# A nanobody against a Bacteroidales single-stranded DNA-binding protein

A phenylalanine stands on a strand of our target, a single-stranded DNA-binding protein from Bacteroidales, and all three of the nanobody's CDR loops gather around its ring. We follow substitutions in that nanobody, each variant built on the best so far, the working design. The structures and the changes in binding all come from a computational model, and none is measured.

Target sequence: MKKIENSFCVSGFIGQDATIREFQNASVARFSLAVSHGEKDKEGKVQYTSAFVNLEAWRKNEAKSSFDILKKGTLITCQGYLKPETWTGEDGKERNRINWVVTKFYPAEEIEQGKKG

Starting nanobody: QVQLVESGGGLVQAGGSLRLSCAASGSGFRLYNAGWYRQAPGKQRDFLAVILSKGTTQYADSVKGRFTISRDNAKNTAYLQMNSLKVEDTAVYYCAAPIEGYTGGAYWGQGTQVTVSS

Computed backbone of the complex, before any changes:
């Protein structure tokens, strides 16, 4: 029996410097990541789609300097999980969104540059 | 094995122009998302420009208006047109692209030297 997983790993360009907010015990960085995916169409030609995906990362306040690498144009790898959030709207309808929560992030080039090319 | 190869660097007088190329090869890799960076001696690597699969571009403030990133999908090549070059633009210029797949990461070229003389 396989365990059901809830995880992601994506790499891409950061769209703008992260917005950082500090709370009493923790800080959050919110940023966007340009994510692309290529698939072949029925003629065998690769078609790409891309979008900015909004992500958030939480750290204890004493570790918020780790957010310093979250700058526009940085090639970064992000790992984390998808957090469903639900609420009832003012119109009485149930609404939801998927929050991309980053637990681990690091410069993508460090992983790639560990290999001699 | 994917390779990114930069070319077009060299010596140029201040006020001049250069066009850098980043050609991608190997394993059917298509260079739709590409970024340009530079590193001067003793400095950290700086972001310059990125182009995304739909043609969306972003630039560092320091080069906006002088540099233009573009792409030729038929040639699997990205370009950086650099105009109004200044001595402070002297650096090794790198292109990079994110890796698709499970492991994450990025491909980087070996770099091309640009030297701007006064």

Numbering is sequential along each chain, with no antibody scheme. The phenylalanine is target F13, surrounded by binder N33, Y37, V50 and P98. CDR1 also reaches target Y48, CDR2 spans the surface from there to target K72, and CDR3 meets target S11 and L75.

## Around target F13

We begin in CDR3 with P98I, and the modelled interface deteriorates sharply. The proline rests against target S11, F13 and L75, whereas with isoleucine the model cannot place the binder reliably. Both are hydrophobic, so the ring's shape or its restraint on the backbone probably matters.

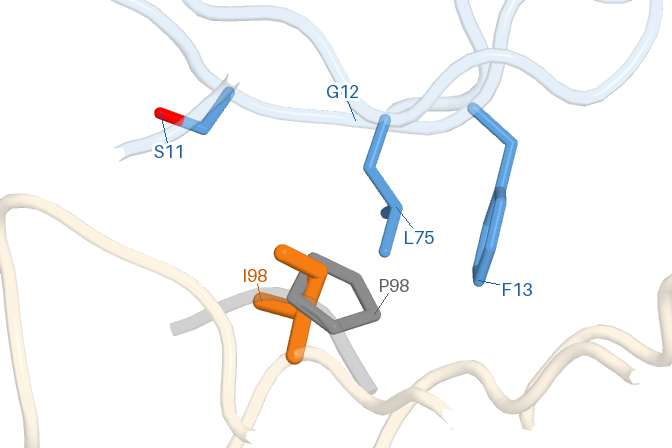
P98I beside target S11, G12, F13 and L75, with the old side chain gray, the new one orange and target residues blue. Each close-up shows one of several predicted models, with close polar atoms joined by dashes; the text counts only contacts that most of the models share.

N33Y, in CDR1, is computed to be strongly unfavorable. Asparagine touches target F13 and hydrogen-bonds to target S36; the tyrosine variant has no dependable binding geometry. A large ring may not fit between those neighbors.

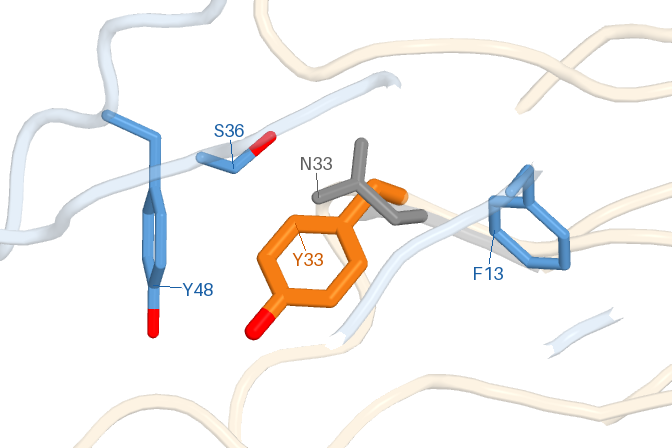
N33Y with target F13, S36 and Y48.

At the same position, N33D improves the modelled interface. Aspartate, similar in size but negatively charged, keeps the contact with target F13 and the bond to S36, whose hydrogen it may accept more readily. Hydrogen bonds also appear from binder S53 to target S36 and from binder E100 to target H37. N33D enters the working design.

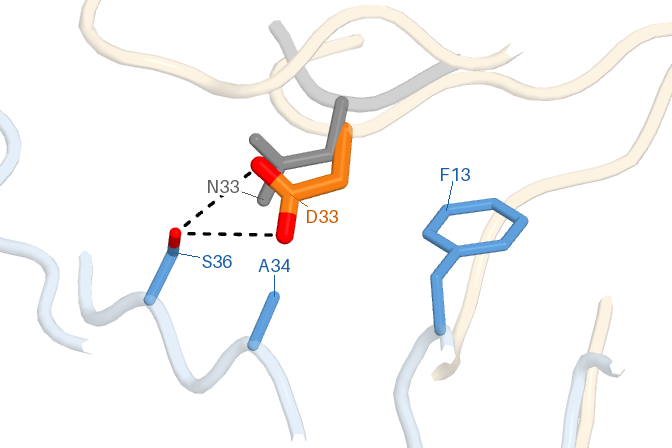
N33D with target F13, A34 and S36.

## CDR3 and the target's C-terminal stretch

With G105P, the nanobody is far less likely to bind, by the model. Glycine's backbone hydrogen-bonds to target S11, and with proline no convincing arrangement emerges. Proline lacks an amide hydrogen and restricts the backbone, so it may exclude a conformation that glycine allows.

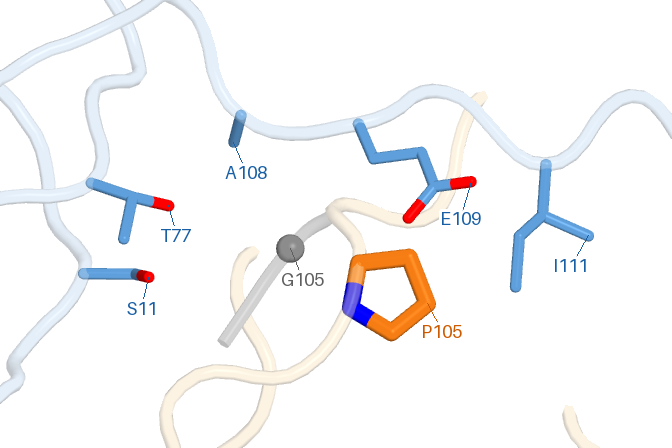
G105P with target S11, T77, A108, E109 and I111.

Pairing Y32F in CDR1 with A106K in CDR3 makes the modelled interface much worse. Binder Y32 lies against target S36 and Y48, while A106 touches target L75 and A108 and pairs its backbone with target I111. The variant cannot be positioned with confidence. Lysine may crowd the alanine's site, but the lost tyrosine hydroxyl could also contribute.

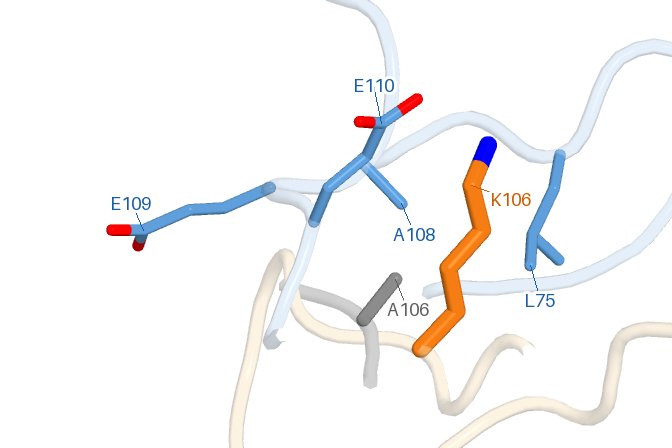
A106K with target L75, A108, E109 and E110.

A97F is computed to be highly unfavorable. This CDR3 alanine only grazes target L75, and phenylalanine only grazes target F13 and L75. Those contacts do not explain the loss; perhaps the bulk disturbs the base of the loop.

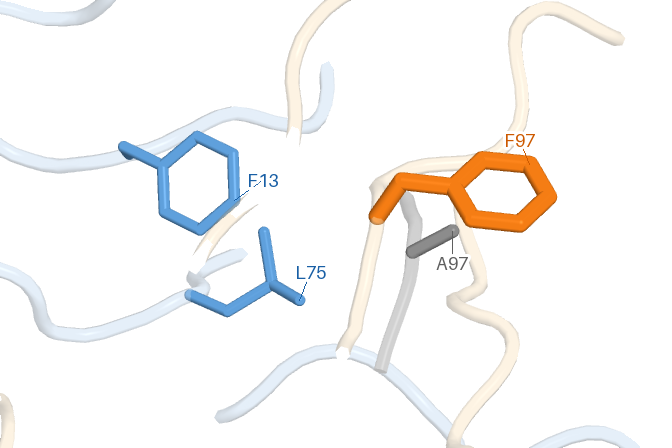
A97F with target F13 and L75.

Combine G101F with Y102I, and the modelled interface deteriorates. Both original CDR3 residues skim target C9. Afterwards F101 has no consistent partner and I102 meets target I111. Despite gains elsewhere, binder P98 loses target S11 and G12, and binder S53 loses its bond to target S36, which suggests a costly shift in how the nanobody sits.

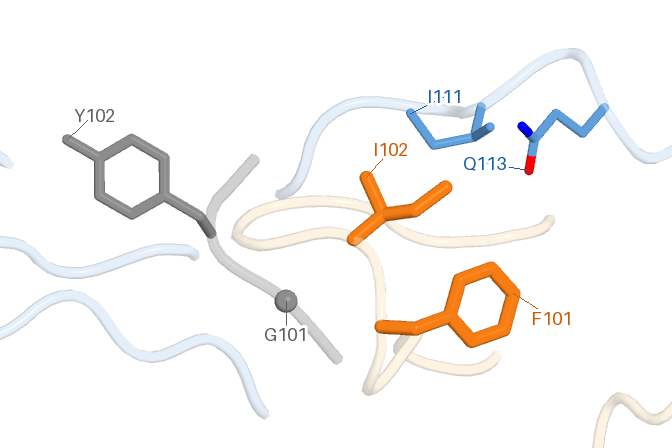
Y102I and G101F with target I111 and Q113, the old binder laid onto the new pose.

## The strands carrying target S36 and Y48

Y32L leaves the modelled interface about as favorable as before. Leucine keeps the tyrosine's contacts with target S36 and Y48 and adds H37, while other binder residues pick up contacts along target Y48, T49 and S50. An aromatic ring appears unnecessary here, but the working design retains Y32.

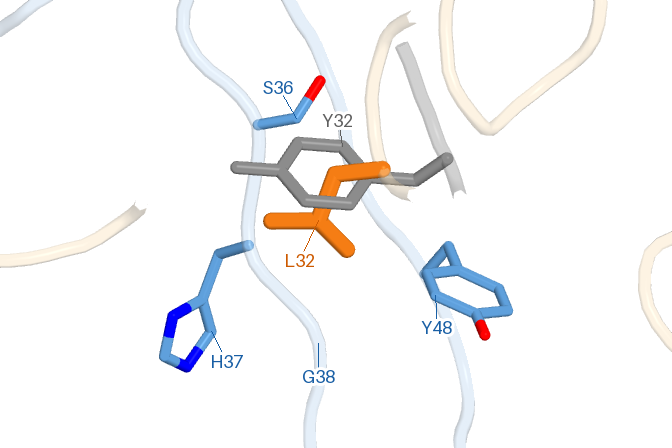
Y32L with target S36, H37, G38 and Y48.

The variant with K54R in CDR2 and Y102M in CDR3 is less likely to bind, by the model. Before and after, position 54 only brushes target S50, and position 102 only brushes target C9. The bond from binder S53 to target S36 disappears, but the local contacts offer no clear cause.

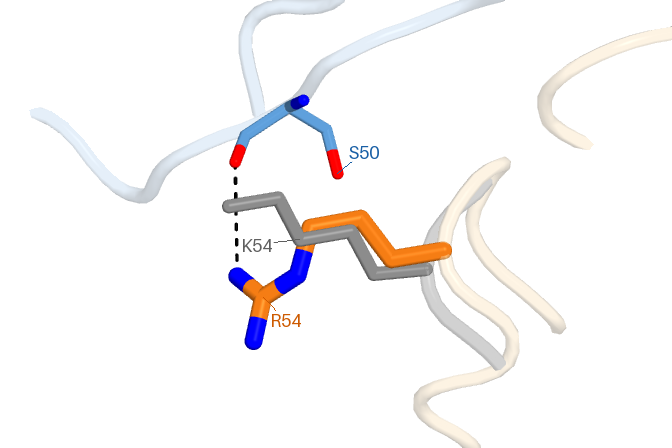
K54R with target S50.

Under the binder substitutions A34F and L52N, the modelled interface deteriorates severely. Binder A34 has marginal contact with target F13, and binder L52 covers target A34 and F52; the variant finds no reliable placement. A polar amide may suit that hydrophobic patch poorly, or phenylalanine may crowd CDR1.

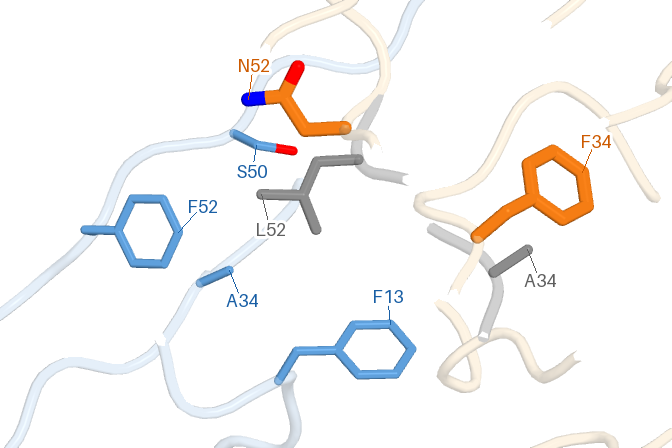
Binder L52N and A34F with target F13, A34, S50 and F52.

E100F with G105K, both in CDR3, is computed to be very unfavorable. Glutamate's hydrogen bonds to target H37 and the G38 backbone give way to ring contacts across target S36, H37, G38 and Y48. Lysine reaches target E109 and I111, but glycine's backbone bond to target S11 is gone, as are bonds from binder S53 and Q58. The new packing apparently fails to repay these losses.

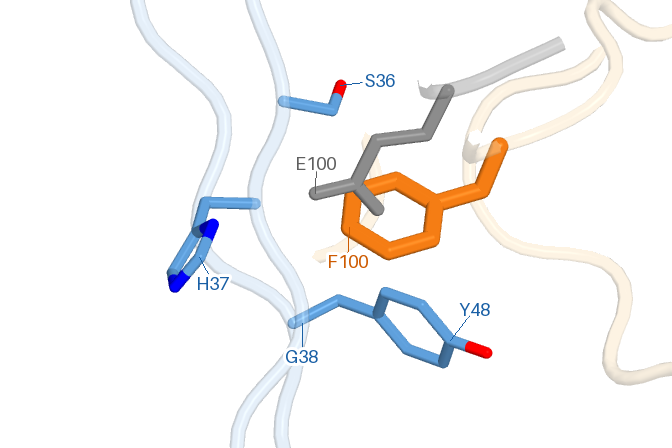
E100F with target S36, H37, G38 and Y48.

## CDR2 and the surroundings of target F13

With S53A and Q58W in CDR2, the modelled interface improves. Alanine gives up serine's hydrogen bonds to target S36 and S50 but stays against Y48. Glutamine touches target G15 and bonds to its backbone; tryptophan spreads over target F13, I14, G15, F52 and K72 and bonds to the I14 backbone. The indole, a broad surface with its own hydrogen-bond donor, is a plausible explanation, though neither substitution is tested alone. Both join the working design.

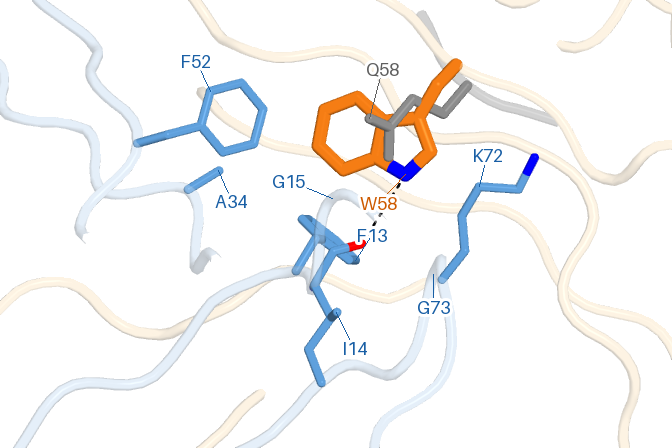
Q58W with target F13, I14, G15, A34, F52, K72 and G73.

R30V and G35M, in CDR1, make binding much less likely, by the model. Position 30 remains peripheral, while methionine presses against target F13 and L75 where glycine hardly reaches F13. Binder Y37 loses its contact with target F13, and binder W58 its bond to target I14. The added side chain may displace neighbors that already fit.

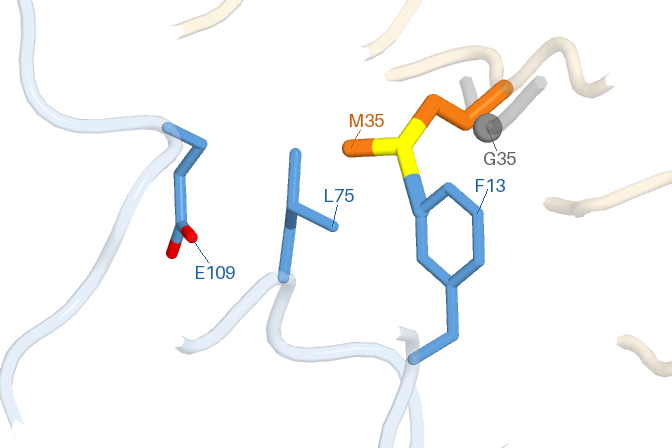
G35M with target F13, L75 and E109.

R30G together with A97P is computed to be unfavorable. Position 30 still only skirts target Y48, and position 97 target L75. Although contacts appear elsewhere, binder P98 loses target S11 and G12, and binder I99 loses target I111. An adjacent proline may reshape CDR3, but we cannot separate its effect from the glycine's.

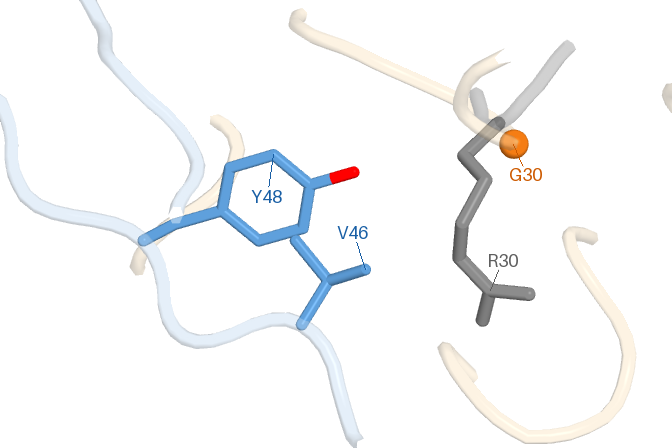
R30G with target V46 and Y48.

## The flanks of the target's sheet

Y32H with A106S produces no appreciable change in predicted binding. Histidine keeps target Y48 but drops S36. Serine preserves the contact with target L75 and the backbone pairing with E109, adds pairing with I111, and offers its hydroxyl to the target backbone at A108 and E109. The binder framework gains polar contacts too, including a salt bridge from R45 to target E110. These additions bring no net benefit, and neither substitution is kept.

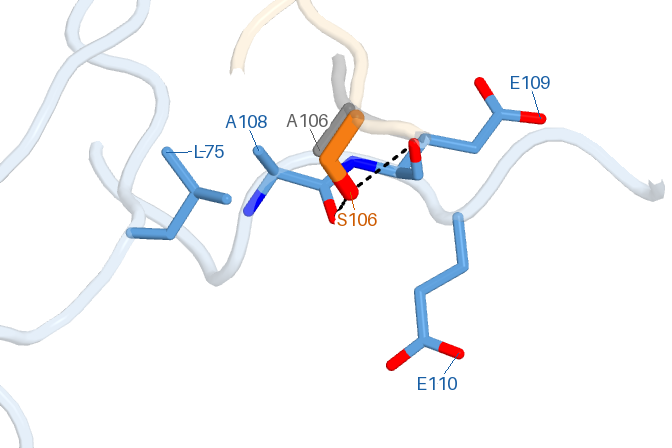
A106S with target L75, A108, E109 and E110.

The reversion D33N, combined with K54R, is computed to be roughly neutral. Asparagine holds the bond to target S36 but leaves target F13, which binder L52 now touches. Position 54 shifts from target S50 to T49. Aspartate's earlier advantage may therefore depend on its surroundings. The working design keeps D33 and K54.

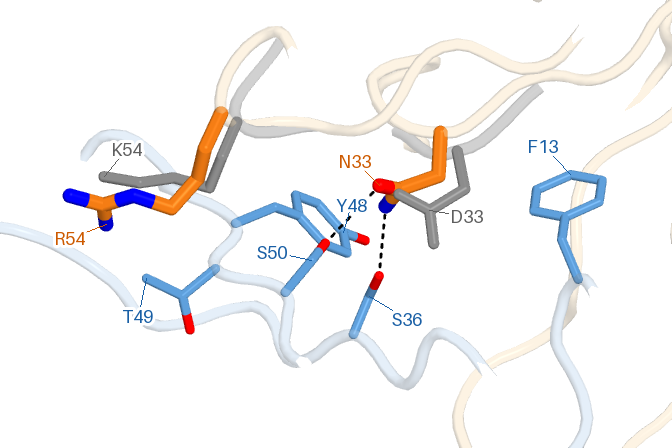
D33N and K54R with target F13, S36, Y48, T49 and S50.

When V50Y in CDR2 accompanies Y107T in CDR3, the modelled interface deteriorates. The new tyrosine keeps target F13 and adds G73, but binder W58 loses both target F13 and its bond to I14, as though the large rings compete for space. Threonine, meanwhile, forfeits the faint contacts of Y107 with target I111 and Q113.

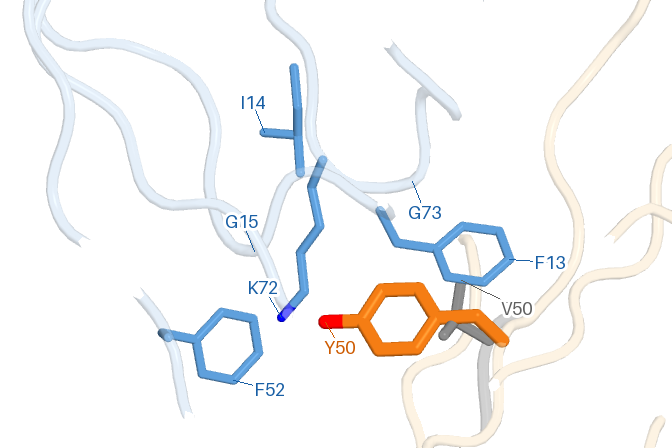
V50Y with target F13, I14, G15, F52, K72 and G73.

K54F plus G105Q leaves the nanobody less likely to bind, by the model. Phenylalanine only brushes target Y48 and S50, where lysine rests against S50. Glutamine reaches target I111 but lacks glycine's backbone bond to S11, and binder P98 loses target S11 and G12. This echoes the G105K variant and suggests that a side chain here pulls CDR3 off the strand.

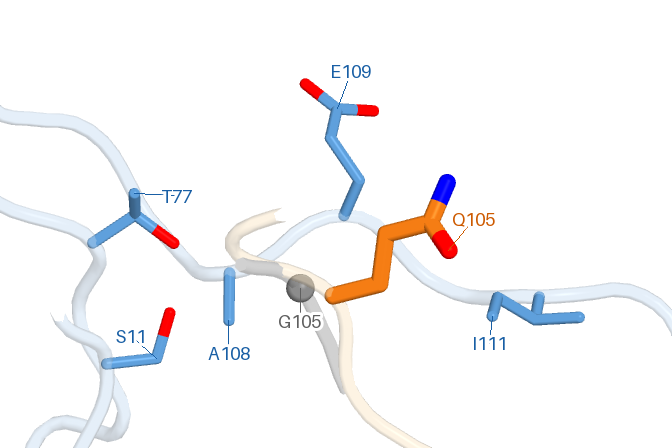
G105Q with target S11, T77, A108, E109 and I111.

Y32L with E100R is computed to be favorable. Leucine maintains the contacts with target S36 and Y48, while arginine gives up glutamate's bond to target H37 and finds no lasting partner. Binder R30 settles against target Y48, binder L52 meets target S50, and the binder K54 backbone bonds to that same serine. Y32L alone is neutral on an earlier working design, so the gain may involve arginine or the combination; the substituted residues' own contacts do not explain it. Both are carried forward.

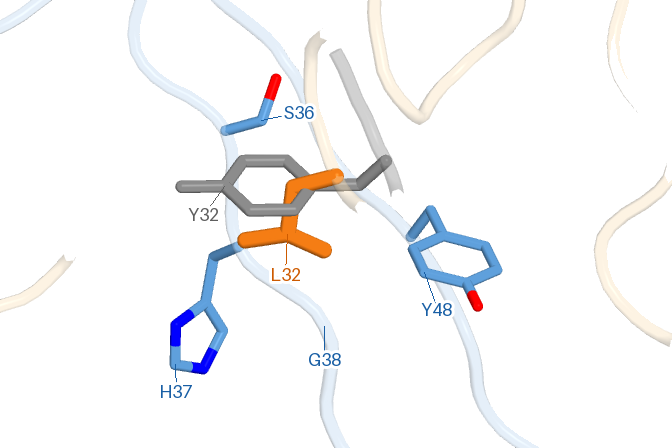
Y32L with target S36, H37, G38 and Y48.

## The whole interface

The best design carries Y32L, N33D, S53A, Q58W and E100R. By the model, it is far more likely to bind than the starting nanobody, and its interface is predicted with confidence.

Final nanobody: QVQLVESGGGLVQAGGSLRLSCAASGSGFRLLDAGWYRQAPGKQRDFLAVILAKGTTWYADSVKGRFTISRDNAKNTAYLQMNSLKVEDTAVYYCAAPIRGYTGGAYWGQGTQVTVSS

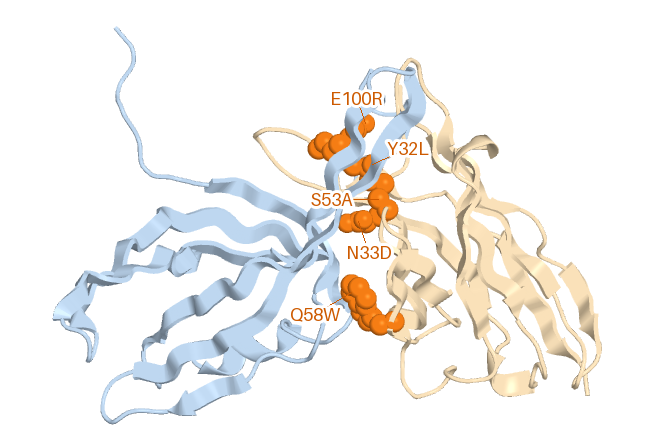
The final complex, with the target pale blue, the binder pale orange and side chains that differ from the start as orange spheres.

So what does this target want? Around target F13, the predictions favor compact binder residues: proline at 98, valine at 50, and a short hydrogen-bond acceptor at 33 for target S36, alongside framework Y37. They favor a broad ring at binder 58, where tryptophan, introduced with alanine at 53, covers the surface from target F13 to K72 and bonds to exposed backbone.

On the flanks, they favor keeping binder G105 for its backbone bond to target S11, a small residue at 106 to pair with the target's C-terminal stretch, and leucine at 52 over target A34. Binder 32 should reach target Y48, and leucine suffices; with it, arginine is preferred at 100, for reasons that remain unclear.

The predictions discourage tyrosine at binder 33, phenylalanine at 97 and isoleucine at 98. Every tested replacement of G105 falls in an unfavorable variant, as does added bulk at binder 34, 35 or 50 and lysine at 106, though most of that evidence comes from paired substitutions. Above all, they argue against adding contacts at the expense of the existing fit along target S11 to I14.